Target, the RsgI N-terminal anti-sigma domain-containing protein from Bacillota (possibly a single domain of it): MTMQAIVIGVQRNRLLVLDLETRQRVIVHTPHAHRFRQGNVVRIRYNGVMTRSIPPQITAISIFALPWGGPWCNANTCQ

Starting antibody Fv: VH: QVQLVQSGAEVKKPGASVKVSCKASGYTFTSAFIHWVRQAPGQGLEWMGYIFPASGFTKYNEKFRGKATMTSDTSASTAYMELSSLRSDDTAVYYCARDTVLQKGLDYWGQGTTVTVSS VL: DIVMTQSPSTLSASVGDRVTITCKASQDVSTELAWYQQKPGKAPKLLISDASKLHSGVPSRFSGSGSGTEFTLTISSLQPDDFATYFCQQSAKPPWTFGQGTKLEIK

The two are predicted to dock like this:
């Protein structure tokens, strides 16, 4: 399954994102969290399993930023 | 400061199409969603969908799938909505409105674009 | 689709009155409910988000309450500027549906 989302927070080994389809906040577990910045638009592939926590959590199989970062980040903090 | 300015009124015949524009200023255009809402004469508000200009992601109300096409031009800070195969019951005022990533709610609205479809 | 039903459809009141408009959702929308004010020929204005959060610049005589399926908008002391149509809207589940509106008229 895939999700298109906006990164709204970055932590060690996880991202807080906003799912563009539902406007729901989701925690994304990934060892690559450090590659992303708040405001990045990302496509996340995962196995379709989402926890029932608040916010729900998924584990990314793969995740990559789309070419244009979010407008609330400056050039030094995007990508 | 935040402003959404829409294109002018349109009079169309059945079967035609129309493209309404919504030019944003006073904020970073790619930082928020743009929603489209219609209001038929003497009726309430009806949500049509939104676009996220930073990625072009769109979500449509199923009622308007195939009727409405939402696009944006980030270089012009402008959102567009095209209505195809117009019918007389498409006569309405069409609004664009801003909704931010961190806070829900349509906090700034365009002035509305009246589309009149008559034979 | 989540159906939003407002009551009353029309409300007549005088300046200084306390008025209450209700909005019922056909499904649980938690607190994801907004209120808008619209005057004739004008775009709607956001009054309240998240059921009870007063939007910047909106007079404090406006308040919102509720969660789940029932919500209220209250104007504590009606002013001449408040005669308008009011809409609720849920944002819990697409499509983001509006109530049918409540027209607040001068008595």

The site comprised the target's hydrophobic strand residues I6, L18 and V41, the L20–T22 loop and the following strand, R23–R25, along with Q4 and W72. Binder residues are marked VH or VL, unmarked residues belong to the target, and numbering is sequential along each chain. All structures and binding effects described here were computed rather than measured. Each candidate was made from and compared with the template, the best design up to that point.

VH K59->H was predicted to be strongly destabilizing for binding. The lysine had lain against E21 and formed a salt bridge with it, whereas the candidate could not be placed reliably on the target. Histidine, shorter and mostly uncharged, probably could not sustain that pairing.

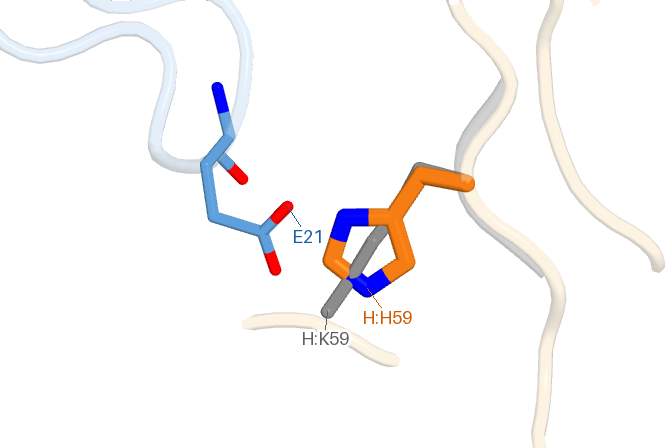
VH K59->H near E21, overlaid on the template's pose, with the old side chain gray, the new one orange and target residues blue. Each close-up shows one of several predicted models, with close polar atoms joined by dashes; a bond that most other predictions lack is treated as absent in the text.

VH F33->K was predicted to reduce affinity sharply. The CDR-H1 phenylalanine had contacted L18, L20 and R23, and no dependable binding mode emerged with lysine. A positive charge would likely be unwelcome beside two leucines and an arginine.

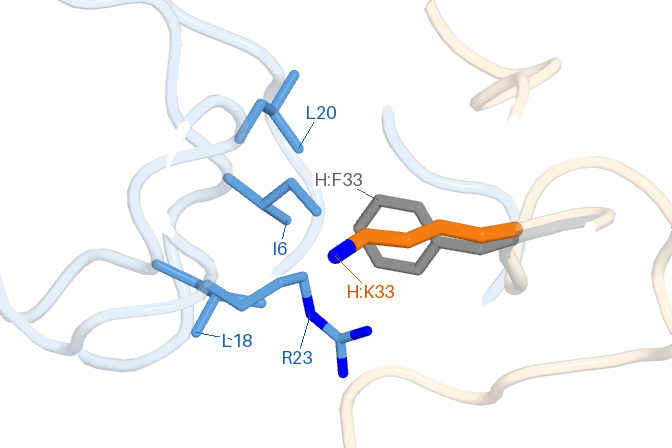
VH F33->K on the template's pose, with I6, L18, L20 and R23.

For VH F52->N, the computed change in binding was a large decrease. The ring had covered I6 and L20, and without it the placement of the Fv became uncertain. A small polar amide presumably offered these aliphatic side chains too little nonpolar surface.

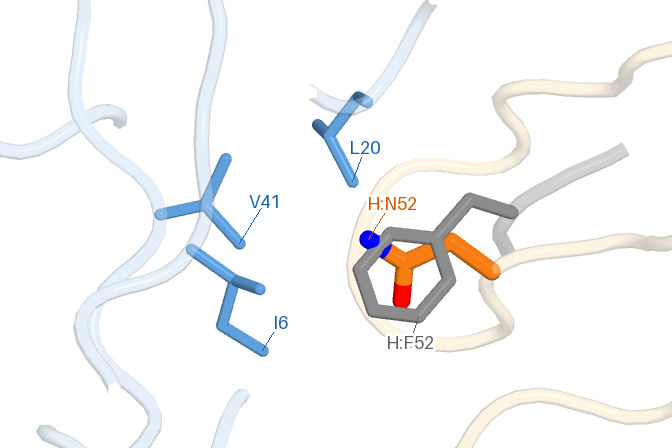
VH F52->N with I6, L20 and V41.

VH T28->L left predicted affinity about level and was not retained. Threonine had rested against P71, while leucine only grazed P71 and C73. Elsewhere, VH K104 gained a hydrogen bond to the R23 backbone, with no evident net benefit.

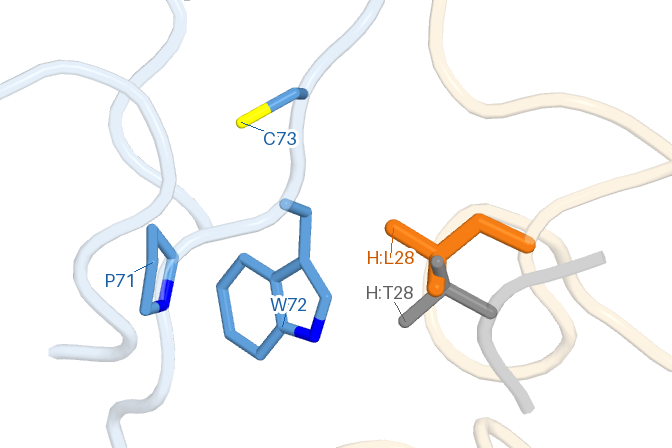
VH T28->L with P71, W72 and C73.

The VH F52->Y candidate was predicted to bind more strongly and became the template. Tyrosine kept the contacts with I6 and L20 and also reached V41, suggesting that the longer aromatic side chain covered the hydrophobic patch more fully. A hydrogen bond from VH K104 to the R23 backbone appeared, while that from VH S55 to Q4 was lost.

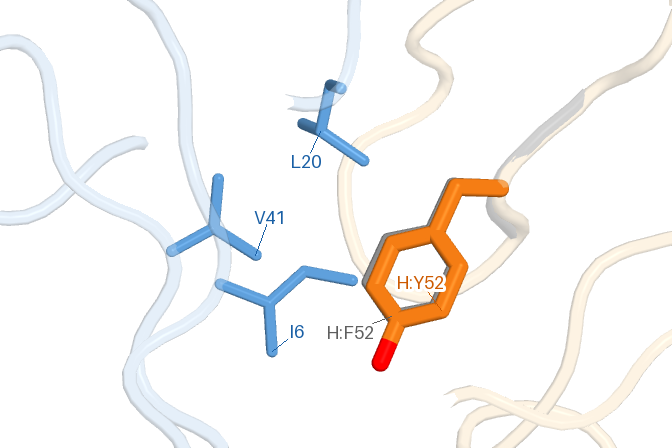
VH F52->Y with I6, L20 and V41, the previous binder laid onto the new pose.

VL P94->H was modelled as stabilizing for binding and was carried forward. Proline had scarcely reached E21 and T22, whereas histidine hydrogen-bonded to the E21 backbone and settled against T22. Its greater reach and polar ring probably let CDR-L3 engage this loop. VL E32 also gained a hydrogen bond to Q24, and VH K104 lost its bond to the R23 backbone.

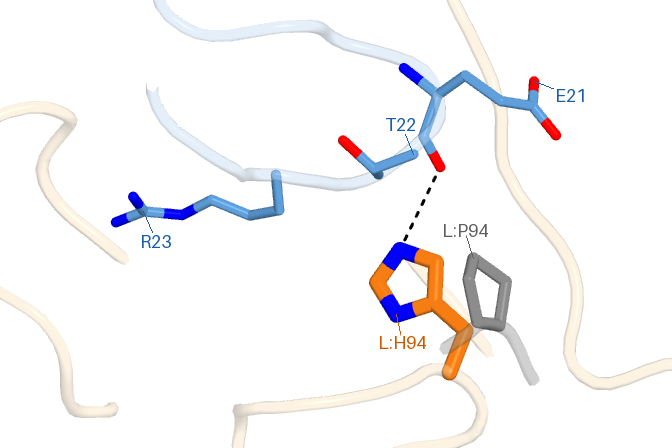
VL P94->H with E21, T22 and R23.

VH D99->M was predicted to lower affinity greatly. Methionine still touched R23 but could not reproduce the aspartate's salt bridge, suggesting that charge mattered more than contact alone. The hydrogen bonds to Q24 from VL E32 and the VL A92 backbone also disappeared, as did the packing of VL H94 against T22.

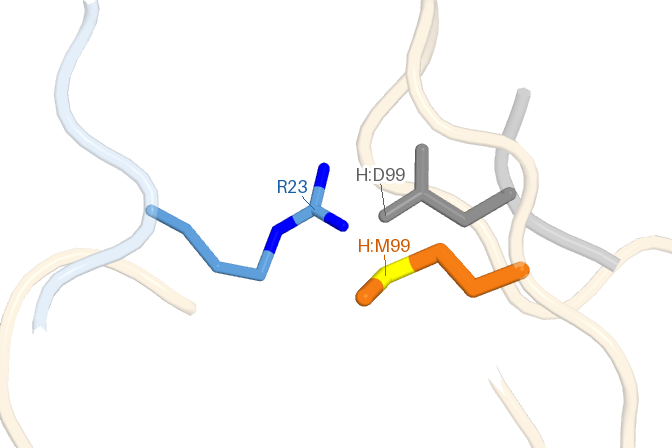
VH D99->M with R23.

For VH T100->E, computed binding increased, and the edit joined the template. The threonine's backbone had hydrogen-bonded to R23, but glutamate made no persistent target contact. Nearby, VH V101 gained a backbone hydrogen bond to R23 and VH Q103 lost one. These contacts did not explain the improvement, although added negative charge may have suited a site bearing R23 and R25.

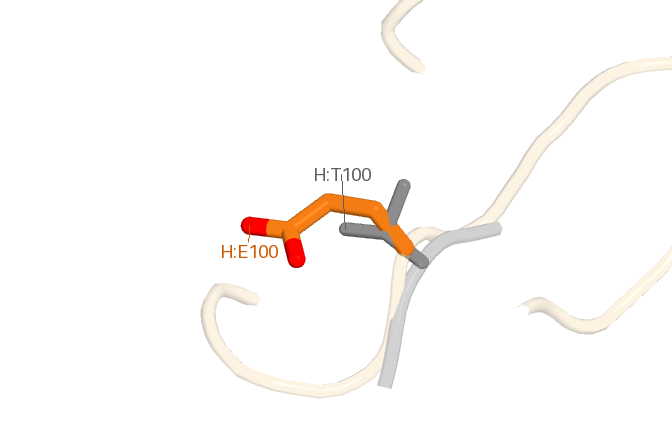
VH T100->E, with no target residue near enough to be drawn.

VH F57->S gave a large loss of predicted affinity. Phenylalanine had lain across L20 and E21, and the serine candidate had no well-defined bound arrangement. Serine was probably too small and polar to cover this part of the loop.

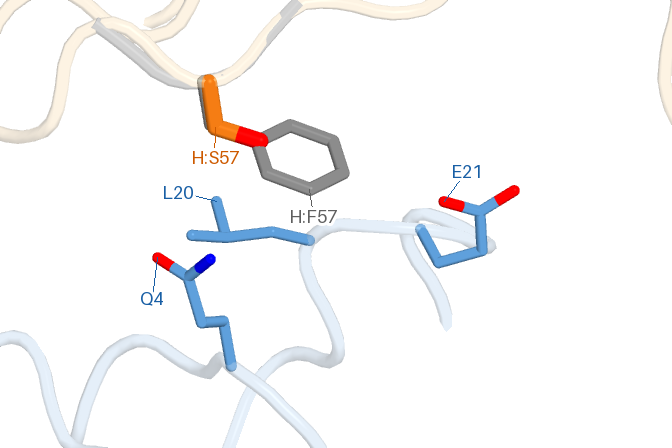
VH F57->S on the template's pose, with Q4, L20 and E21.

The VL E32->D candidate was expected to bind much like the template and was not adopted. The shorter acid gave up the hydrogen bond to Q24 and only brushed that residue, implying that this bond contributed little.

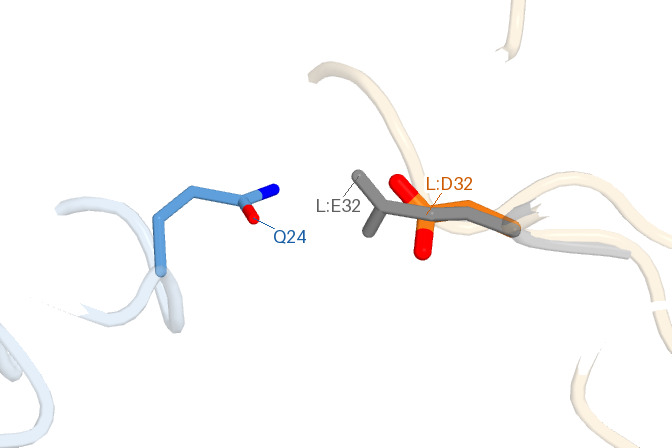
VL E32->D with Q24, the previous binder laid onto the new pose.

VH Y52->V was computed to be severely destabilizing for binding. Tyrosine had spanned I6, L20 and V41, while valine yielded no trustworthy pose. Hydrophobicity alone seemed insufficient when the side chain was short and branched.

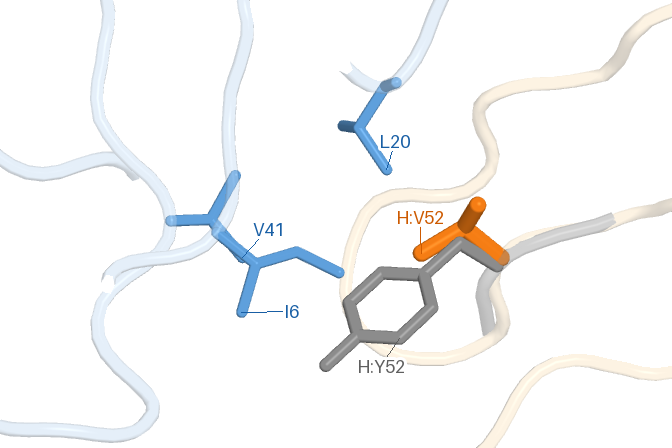
VH Y52->V on the template's pose, with I6, L20 and V41.

VH K104->D was predicted to roughly preserve affinity, so the template stood. Lysine had leaned on R23, whereas aspartate formed salt bridges with R23 and R25. VH Y50 gained a hydrogen bond to the R23 backbone, VH L102 met Q38, and the backbone of VH Q103 replaced that of VH V101 in bonding to R23. The added contacts did not account for the level outcome; the cost of desolvating the charges may have offset them.

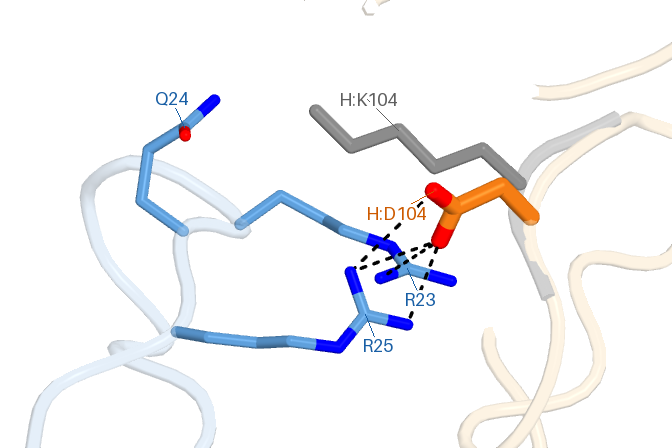
VH K104->D with R23, Q24 and R25.

For VH T30->Y, there was essentially no change in predicted binding, and threonine was kept. Neither side chain held a lasting contact with the target, so the added ring apparently lay outside the working interface.

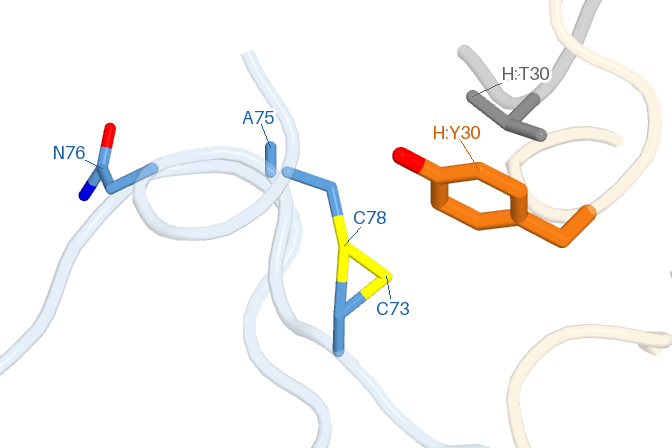
VH T30->Y with C73, A75, N76 and C78.

VH Y52->L led to a steep loss of predicted affinity. Leucine retained the contacts with I6 and L20 but missed V41, and both VH F33 and VH V101 lost contact with I6. Since phenylalanine had also missed V41, the size of the loss pointed to a need for a broad, flat ring that might also support neighboring packing.

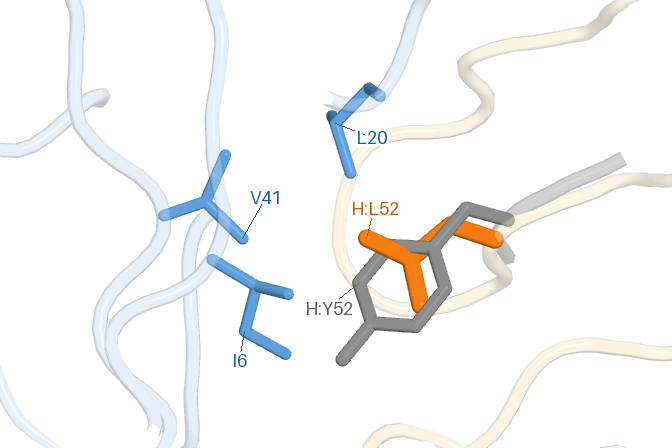
VH Y52->L with I6, L20 and V41.

The VH D99->W candidate was predicted to bind far more weakly. The edit removed the carboxylate that had paired with R23, and no credible complex was obtained. As with methionine, the missing charge was a likely cause, here perhaps compounded by the bulk of the indole.

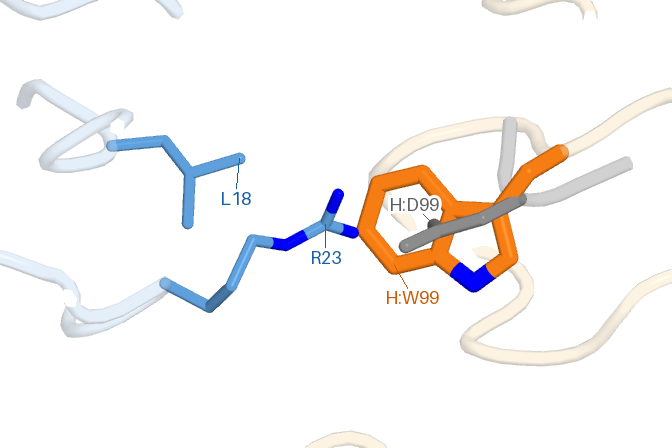
VH D99->W with L18 and R23.

The best design overall carried VH F52->Y + VL P94->H + VH T100->E. It had a confidently modelled interface and was predicted to bind far better than the starting Fv.

Its sequences were: VH: QVQLVQSGAEVKKPGASVKVSCKASGYTFTSAFIHWVRQAPGQGLEWMGYIYPASGFTKYNEKFRGKATMTSDTSASTAYMELSSLRSDDTAVYYCARDEVLQKGLDYWGQGTTVTVSS VL: DIVMTQSPSTLSASVGDRVTITCKASQDVSTELAWYQQKPGKAPKLLISDASKLHSGVPSRFSGSGSGTEFTLTISSLQPDDFATYFCQQSAKHPWTFGQGTKLEIK

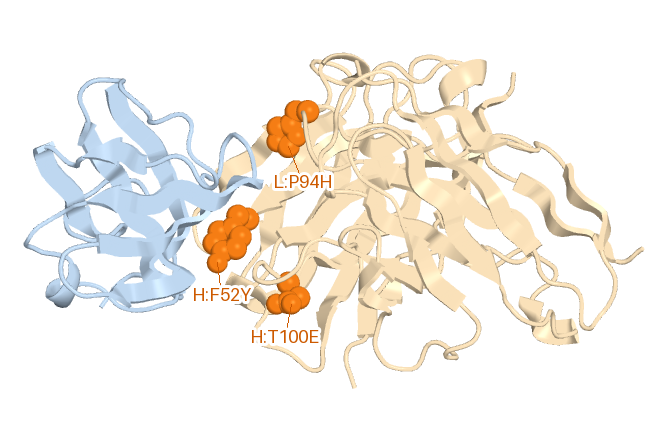
The whole final complex, with the target pale blue, the binder pale orange and side chains that differ from the start as orange spheres.

Taken together, the predictions favored aromatic cover for the hydrophobic surface around I6 and L20: phenylalanine at VH 33 and VH 57, and a ring at VH 52, preferably tyrosine. They also favored complementary charges, with VH K59 facing E21 and VH D99 facing R23. Histidine at VL 94 helped, apparently by engaging E21 and T22, and glutamate at VH 100 helped without a steady contact. VH Y50 and VL W96 lay against R23, and the VL S91 and VL A92 backbones bonded to Q24, but these positions were not varied.

The edits tried at VH 28, VH 30, VH 104 and VL 32 made little predicted difference, even where polar contacts were gained or lost. The predictions argued against replacing the central aromatic rings with polar or charged side chains, using an aliphatic residue at VH 52, or removing the charge at VH 59 or VH 99.